The starting design is an antibody Fv directed at a bacterial DUF2283 domain-containing protein.

Target: MKLNYHPDTDSLYIDLSERPSVESREVSEGVVLDYDSSGRLVGIDIDNAANKVELQKLILSKLPGKIETDAA

Starting design: VH: EVQLVESGGGLVQPGRSLRLSCTASGFTFSYYYMSWVRQAPGKGLEWVAEIRDEIRGSHTEYAESVKGRFTISRDDSKSIVYLQMNSLRTEDTALYYCTRFNRGSSSGSGYSRKGMDVWGKGTTVTVSS VL: DIQMTQSPSSVSASVGDRVTITCRASQSVEKMLNWYQQKPGKAPKLLIYAASNLQSGVPSRFSGSGSGTDFTLTISSLQPEDFASYFCQQHLIRPYTFGGGTKVEME

Structure prediction before any mutation:
């Protein structure tokens, strides 16, 4: 799972899987869910993200696997 | 002014390859999905391929009729999207359009996803013996 | 794949006429339905997105309605520049698919 935030456009993309996206559904203004052919969620696309989510703090608890950050 | 300009079409024999290019200008290219759509002579429009922007993983999708033969790619530093077409068949004969896919922006109207909002003039590919 | 069935395939009309074009999807596409205008030798131009929203610069004589499977494009009073082909397109489920088109031509 990758969290990608682009400050210039205020866009947050949560990439949940490498499986192809078949269906995209806008569930509210600027919030799009992407699904694979089996109906499983593969991505969450949030535009104007600073107005919709709290970006200042990320708390990760008990996630399995490796946590990596991309220093930019 | 927003523009998309396709090039690289031509006449080729079946089984050969071509690479189409689409040069974009007048907008921030790296923020948009790009697509190819084709129109065979006297026929309707057919979606061919899509490539997402970098923040969305640059994921690609293909129509079943071209999967495994065509490859969409992008060079954001040059504002160019490509379509590499291998193992061409006579049924690939068409006018190929480059399109910008607008996933939308906040507007307050409810739905913001506009789809293919800008199209190029197209480049002709003819596959015949 | 979602089949888009567009009717009529052609219509002969005069300036000032009301023209109605329909588009039916083989399964629900919600509001993810666009309308395009294509003049001979030209690229398609977006008219209406999300079933009913006018793209910037499109005259108000164009309107769209519908959701789910049944959609309509209406030109309330046909103008000389409106003689063209019109296509619907869904972009909910890949592959994105187009209707077969409707040619609006001078009577």
């Amino acid at each position: 799972m990758k969290l990608n935030y682009h400050p210039d456009t205020d866009s947050l993309y949560i990439d949940l899987s490498e499986r192809p996206s078949v269906e995209s559904r806008e569930v509210s203004e600027g919030v799009v869910l992407d699904y694979d052919s089996s109906g499983r969620l593969v991505g969450i696309d949030i535009d104007n993200a600073a107005n919709k989510v709290e970006l200042q703090k990320l708390i990760l608890s008990k996630l399995p696997g490796k946590i990596e950050t991309d220093a930019a | 002014e927003v523009q998309l300009v396709e090039s690289g079409g031509g006449l080729v024999q079946p089984g050969r390859s071509l690479r189409l290019s689409c040069t974009a200008s007048g907008f921030t290219f790296s923020y948009y999905y790009m697509s190819w759509v084709r129109q065979a002579p006297g026929k309707g429009l057919e979606w061919v391929a899509e490539i997402r922007d970098e923040i969305r993983g640059s994921h690609t999708e293909y129509a079943e009729s071209v999967k495994g033969r065509f490859t969409i790619s992008r060079d954001d530093s040059k504002s160019i999207v490509y379509l590499q077409m291998n193992s061409l068949r006579t049924e690939d004969t068409a006018l190929y359009y480059c399109t910008r896919f607008n996933r939308g922006s906040s507007s307050g109207s409810g739905y913001s996803r506009k789809g293919m909002d800008v199209w190029g003039k197209g480049t002709t590919v003819t596959v015949s013996s | 794949d979602i089949q888009m069935t567009q009717s009529p395939s052609s219509v002969s009309a005069s300036v000032g006429d009301r023209v109605t074009i329909t588009c039916r999807a083989s399964q629900s596409v919600e509001k993810m339905l666009n309308w395009y205008q294509q003049k001979p030798g030209k690229a398609p131009k977006l008219l209406i997105y999300a079933a009913s929203n006018l793209q910037s610069g499109v005259p108000s004589r164009f309107s769209g309605s519908g959701s789910g499977t049944d959609f309509t494009l209406t030109i309330s009073s046909l103008q000389p520049e409106d003689f063209a082909s019109y296509f619907c397109q869904q972009h909910l489920i890949r592959p994105y698919t187009f209707g077969g088109g409707t040619k609006v031509e001078m009577e």

Numbering runs sequentially along each chain. All structures and binding effects here come from computation, not measurement.

The heavy chain covers an acidic set of strands, where its Arg52, Arg56 and Arg103 form salt bridges with target Asp34, Asp45 and Asp47, respectively. In CDR-L3, light-chain Leu92 and Arg94 pair backbone to backbone with target Ser24 and Val22. Each step changes the best design so far, called the reference.

## Step 1: Across the heavy-chain loops

The first change is heavy-chain Y33G+R56N+R103G+S106R. Tyr33 hydrogen-bonds to target Asp45, Arg56 and Arg103 make their salt bridges, and Ser106 only grazes the target. In this variant, predicted recognition is poorer than in the reference. No reliable pose emerges, though removing several partners of the target's aspartates is a plausible cause.

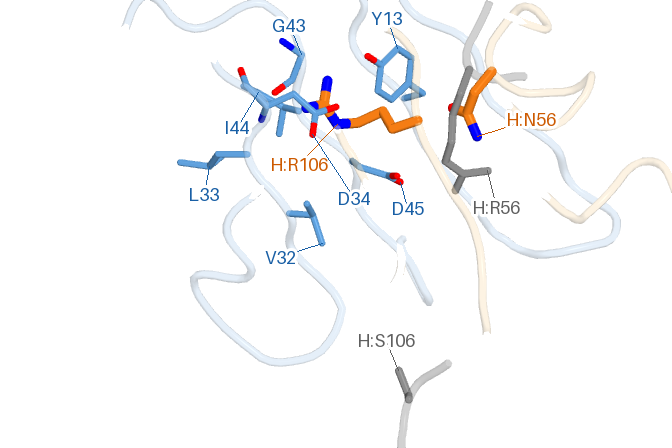
Heavy-chain S106R and R56N are overlaid on the reference pose near target Tyr13, Asp34 and Asp45, with old side chains gray, new ones orange and target residues blue. The close-ups each come from a single predicted structure, whose polar contacts are dashed; the text follows the consensus of the predictions, so the two can differ.

## Step 2: Along CDR-H3

Next comes heavy-chain G104R+S109T+Y111K+S112Y. Gly104 and Ser109 make little contact, while Tyr111 rests against target Glu26 and Ser112 hydrogen-bonds to it. The verdict is that predicted binding is worse. The pose is uncertain, so the blame cannot be divided.

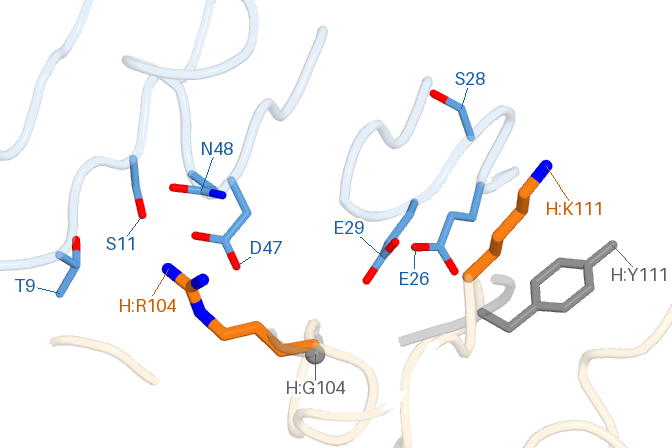
Heavy-chain Y111K and G104R are overlaid on the reference pose near target Glu26, Glu29 and Asp47.

## Step 3: Two arginines

Heavy-chain Y31R+G57R replaces CDR-H1 Tyr31, which lies against target His6 and Thr9 and hydrogen-bonds to Asp8, and CDR-H2 Gly57, which has no lasting contact. This binder is predicted to stick less well than the reference. Its placement is unresolved, but extra positive charge alone seems insufficient for this acidic target.

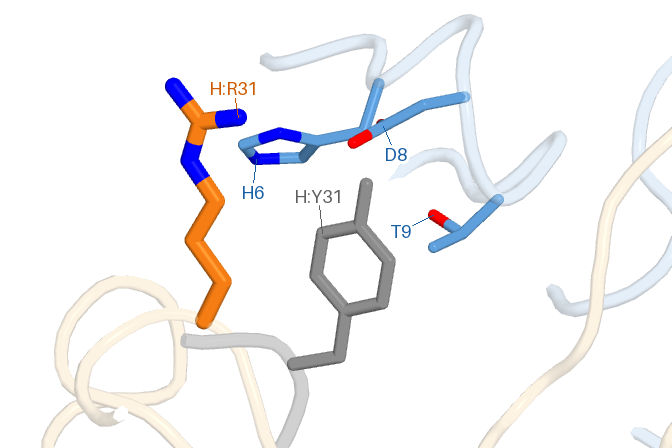
Heavy-chain Y31R is shown with target His6, Asp8 and Thr9.

## Step 4: CDR-H3 and CDR-L1

Heavy-chain G110Y joins light-chain E30L. Gly110 skims the target around Glu29, while Glu30 forms a salt bridge with target Arg25 and sits near the like-charged Glu23. All told, the variant is expected to bind more weakly. Without a dependable pose, the missing acid and the bulky tyrosine are both suspects.

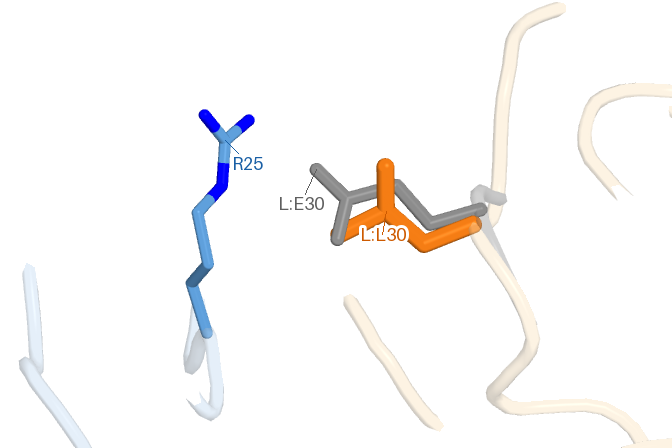
Light-chain E30L is overlaid on the reference pose beside target Arg25.

## Step 5: Two charged positions

Heavy-chain R103L and light-chain E30Y replace the salt-bridge partners of target Asp47 and Arg25, respectively. Together they hurt computed binding. No clear pose results, but neither new side chain can form a salt bridge, which may explain the loss.

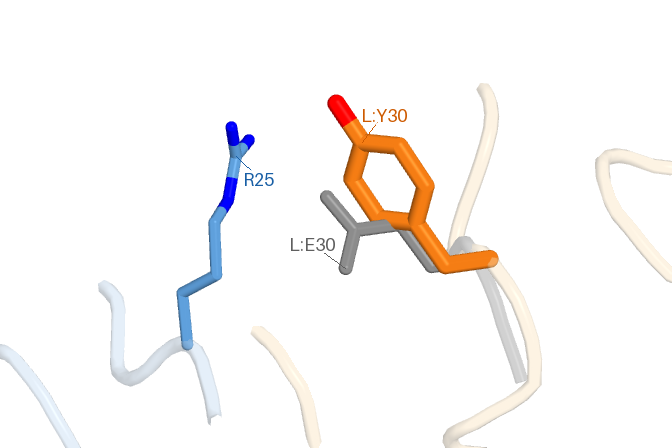
Light-chain E30Y is overlaid on the reference pose beside target Arg25.

## Step 6: Facing the aspartates

Heavy-chain Y33R+R103K alters the tyrosine bonded to target Asp45 and the arginine paired with target Asp47. Predicted recognition falls below that of the reference. The geometry is uncertain, but since both replacements are basic, shape probably matters alongside charge.

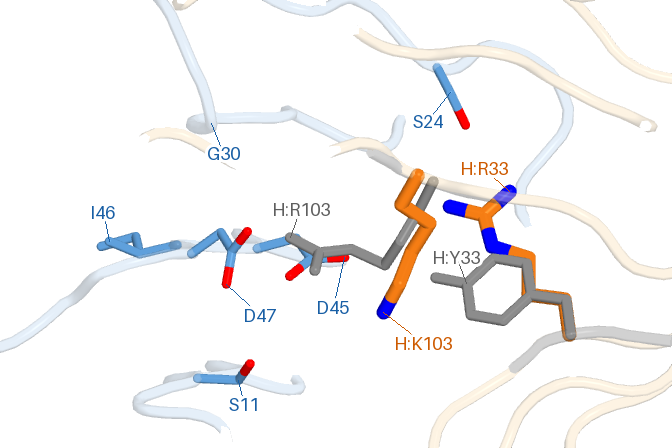
Heavy-chain R103K and Y33R are overlaid on the reference pose near target Asp45 and Asp47.

## Step 7: A shorter acid

Light-chain E30D shortens the glutamate that pairs with target Arg25 close to target Glu23. The variant is predicted to bind better and becomes the reference.

Asp30 keeps the salt bridge and no longer lies close to Glu23. Elsewhere, heavy-chain Arg52 gains a hydrogen bond to target Ser24. Removing one methylene probably eases repulsion while preserving the attraction.

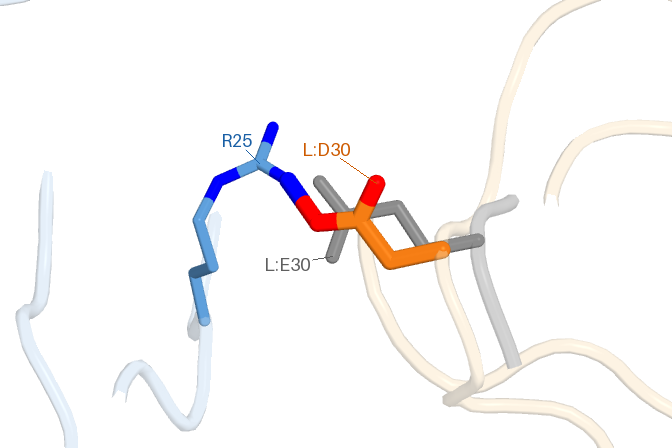
Light-chain E30D is shown with target Arg25.

## Step 8: Both CDR3 loops

Heavy-chain G108A comes with light-chain Y96F. The Gly108 backbone hydrogen-bonds to target Glu29, and Tyr96 brushes target Ser24. This binder is predicted to stick far worse than the reference. No trustworthy pose shows why. Alanine may restrict the loop's backbone, or the tyrosine hydroxyl may matter more than its contacts suggest.

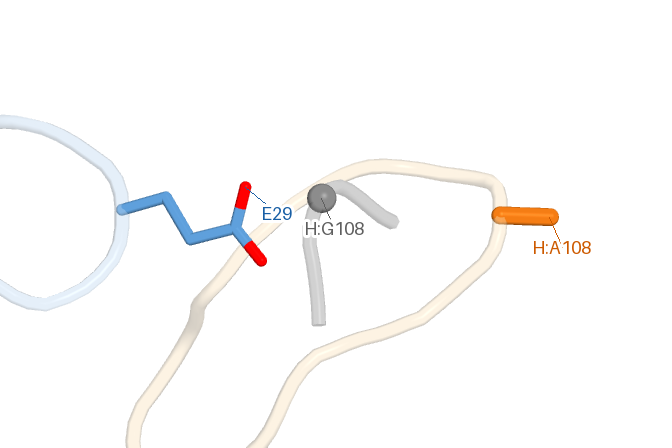
Heavy-chain G108A is overlaid on the reference pose beside target Glu29.

## Step 9: A CDR-H2 glycine

Heavy-chain G57R now appears alone, at a position with no persistent target contact. Overall, modelled binding is far weaker. The pose is unresolved, and a large cation may be hard to accommodate in a loop already carrying Arg52 and Arg56.

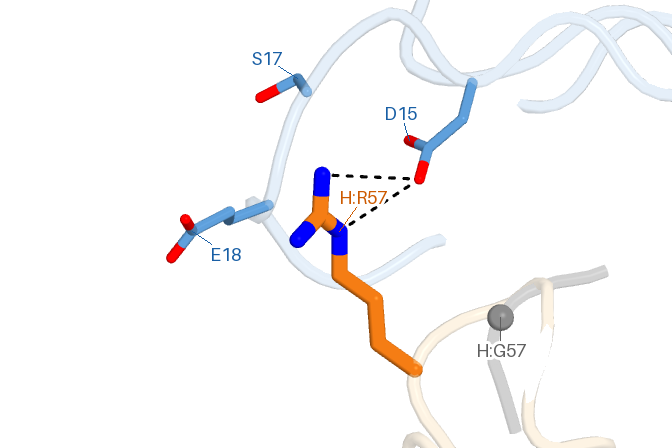
Heavy-chain G57R is shown with target Asp15, Ser17 and Glu18.

## Step 10: CDR-H1 and CDR-L3

Heavy-chain Y31P joins light-chain R94S. Tyr31 leans on target His6 and Thr9, while Arg94 hydrogen-bonds to target Ser21, Val22 and Ser24. The pair hurts predicted binding badly and yields no reliable placement. Proline may distort CDR-H1, and serine lacks arginine's reach, so either could contribute.

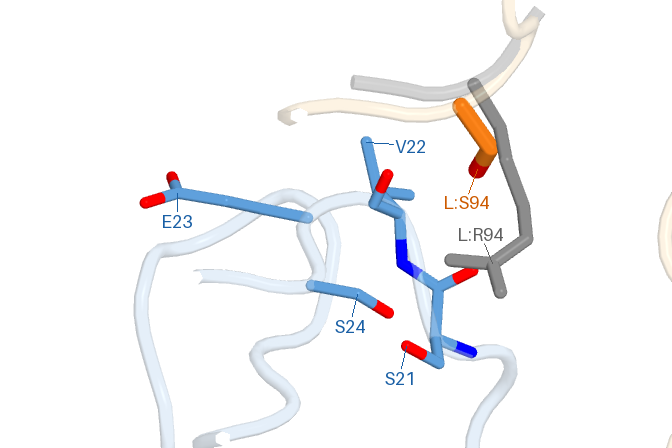
Light-chain R94S is overlaid on the reference pose near target Ser21, Val22 and Ser24.

## Step 11: CDR-H2 and CDR-H3

The change is heavy-chain R52Q+I55V+G57R+R113Y. Arg52 bonds to target Tyr13, Ser24 and Asp34, Ile55 touches target His6, Gly57 has no steady partner, and the Arg113 backbone bonds to target Glu26. Predicted recognition improves, making this variant the reference.

The pose shifts. Arg57 forms a salt bridge with target Asp15 and lies against Glu18, while Tyr113 keeps the backbone bond and settles against target Glu26 and Val32. Val55 meets target Asn4, and Gln52 makes little contact. Heavy-chain Arg103 trades target Asp47 for Asp34 and Asp45, and heavy-chain Ser107 and Gly108 release target Glu29.

G57R was strongly unfavorable alone, so its effect appears to depend on its neighbors. Removing Arg52 may relieve charge crowding, but no single change can be credited.

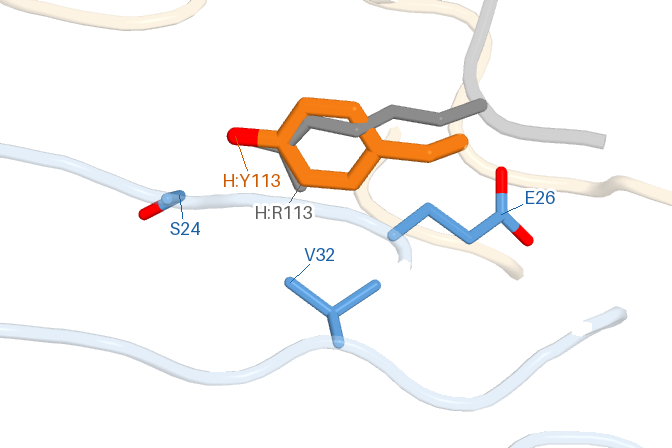
Heavy-chain R113Y is shown with target Ser24, Glu26 and Val32.

## Step 12: The same two loops

In heavy-chain Q52I+R57K+R103W+G110A, the outgoing arginines pair with target Asp15, Asp34 and Asp45. Gln52 grazes target Ser21, and the Gly110 backbone bonds to target Glu29. The prediction here is far worse binding. No convincing pose appears, but putting a bulky, neutral tryptophan at a position facing two aspartates is one likely cost.

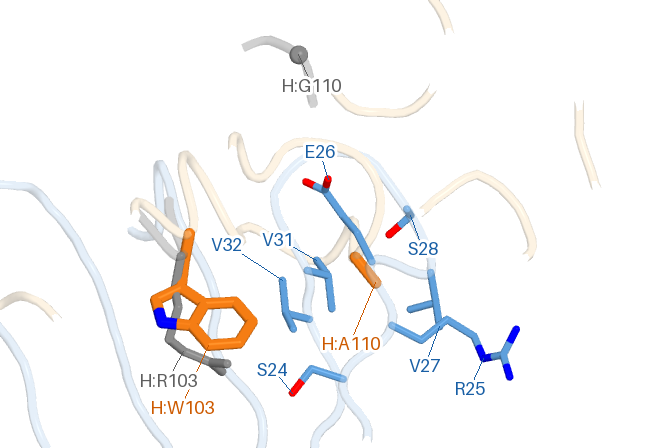
Heavy-chain R103W and G110A are overlaid on the reference pose near target Ser24, Glu26 and Val32.

## Step 13: Two tyrosines

Heavy-chain Y31R+Y111K replaces Tyr31, which contacts target His6, Asp8 and Thr9, and Tyr111, which lies across target Glu26, Ser28 and Glu29. This binder is predicted to stick better and becomes the reference.

Arg31 stays against His6, forms a salt bridge with Asp8 and hydrogen-bonds to Thr9. Lys111 makes only glancing contact, and several contacts with target Glu26 disappear, while heavy-chain Ser105 gains bonds to target Ser11 and Asp45. The new polar contacts plausibly outweigh the lost packing. Both changes appeared in losing combinations earlier, so a group's result need not hold for each member.

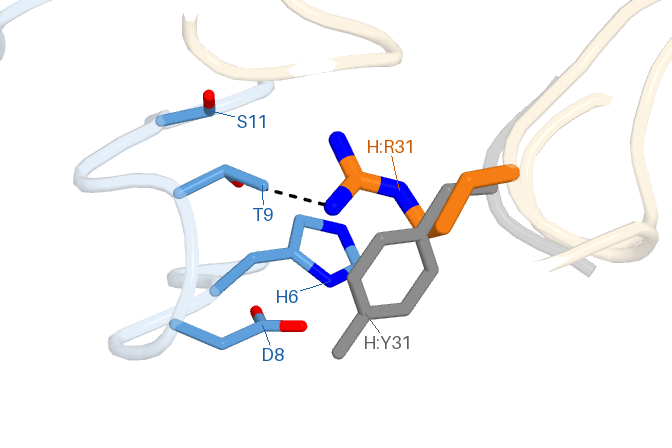
Heavy-chain Y31R is shown with target His6, Asp8, Thr9 and Ser11.

## Step 14: Heavy-chain Ser107

Heavy-chain S107G removes a CDR-H3 side chain that scarcely reaches target Thr9. On balance, predicted binding is about the same, and the reference stays. Glycine makes similarly faint contact, suggesting that the serine contributes little.

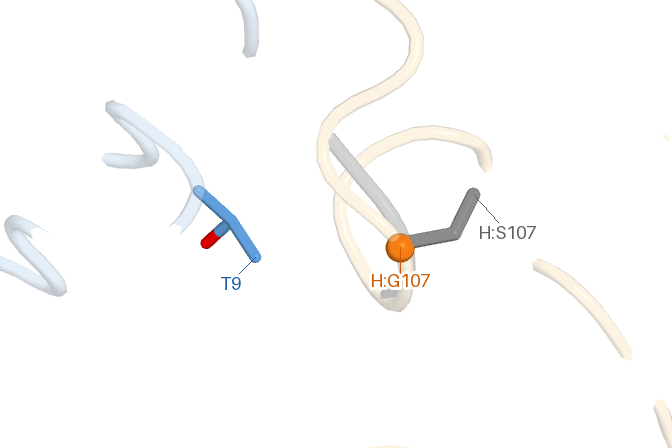
Heavy-chain S107G is shown with target Thr9.

## Step 15: CDR-H3 and CDR-L3

Heavy-chain S112K accompanies light-chain R94N. Ser112 hydrogen-bonds to target Glu26, while Arg94 rests on target Val22 and bonds to its backbone. The combination hurts computed binding.

Lys112 finds a salt bridge with target Glu29, but Asn94 keeps only the backbone pairing, and heavy-chain Tyr113 loses its contacts with target Ser24 and Glu26. The new bridge apparently cannot offset the looser hold on this strand.

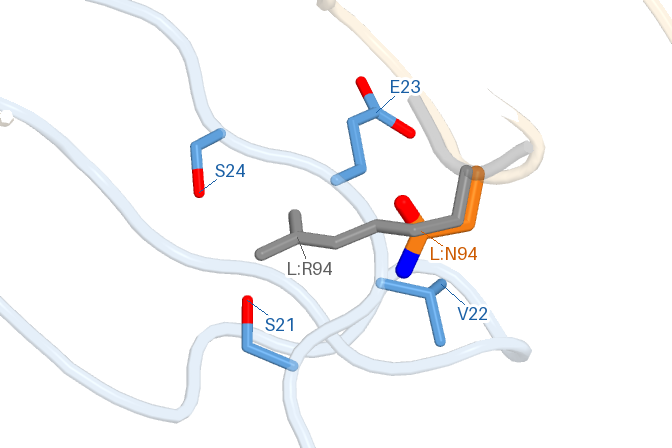
Light-chain R94N is shown with target Ser21, Val22, Glu23 and Ser24.

## Step 16: Heavy-chain Ser105

Heavy-chain S105G trims a CDR-H3 serine that hydrogen-bonds to target Asp45, touches Asp47 and bonds through its backbone to Ser11. Predicted recognition is poorer than in the reference.

Glycine retains only the backbone bond, and losses elsewhere include the salt bridge from heavy-chain Arg56 to target Asp34. Unlike Ser107, this serine probably helps hold the surrounding interface in place.

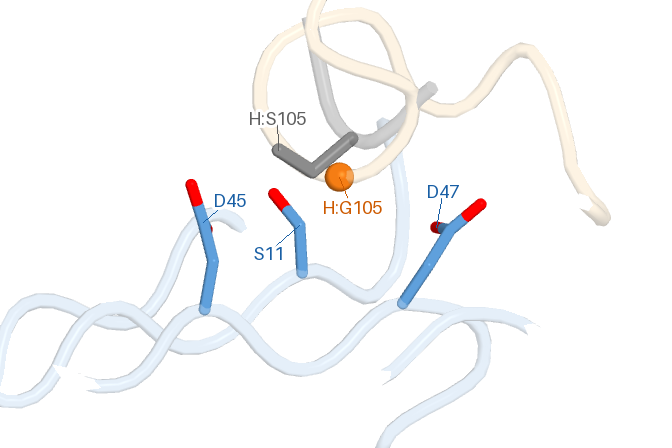
Heavy-chain S105G is shown with target Ser11, Asp45 and Asp47.

## What this target wants

The best design comes from step 13 and carries heavy-chain Y31R+R52Q+I55V+G57R+Y111K+R113Y with light-chain E30D. It is predicted to bind far better than the start, with moderate confidence in the modelled interface.

Final design: VH: EVQLVESGGGLVQPGRSLRLSCTASGFTFSRYYMSWVRQAPGKGLEWVAEIQDEVRRSHTEYAESVKGRFTISRDDSKSIVYLQMNSLRTEDTALYYCTRFNRGSSSGSGKSYKGMDVWGKGTTVTVSS VL: DIQMTQSPSSVSASVGDRVTITCRASQSVDKMLNWYQQKPGKAPKLLIYAASNLQSGVPSRFSGSGSGTDFTLTISSLQPEDFASYFCQQHLIRPYTFGGGTKVEME

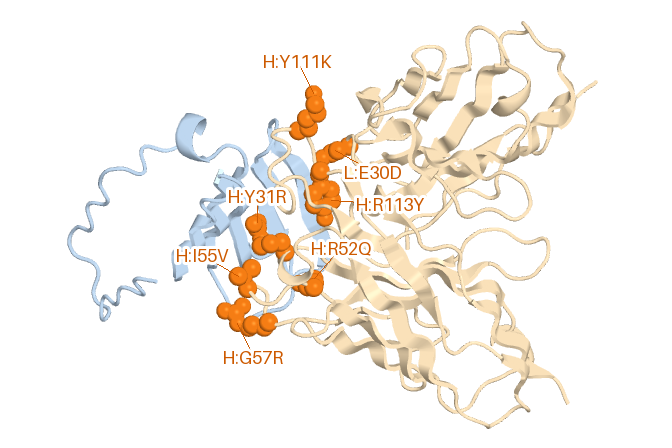
The final complex shows the target in pale blue and the binder in pale orange, with side chains that differ from the start as orange spheres.

The predictions favor arginines placed opposite particular target acids: heavy-chain 31 at Asp8, 56 and 103 at Asp34 and Asp45, and 57 at Asp15, the last favored only alongside its step 11 partners. They also favor a small hydroxyl at heavy-chain 105. The best design has another at heavy-chain 112 for target Glu26, and an aromatic ring at 113 against target Ser24 and Val32.

On the light chain, the predictions favor a short acid at 30 for target Arg25, with Leu92, Ile93 and Arg94 holding the target strand from Val22 to Arg25.

They argue against adding positive charge without regard to its neighbors. More tentatively, because these changes came in groups, they disfavor replacing heavy-chain Arg103, enlarging CDR-H3 glycines, neutralizing light-chain 30 or shortening light-chain Arg94.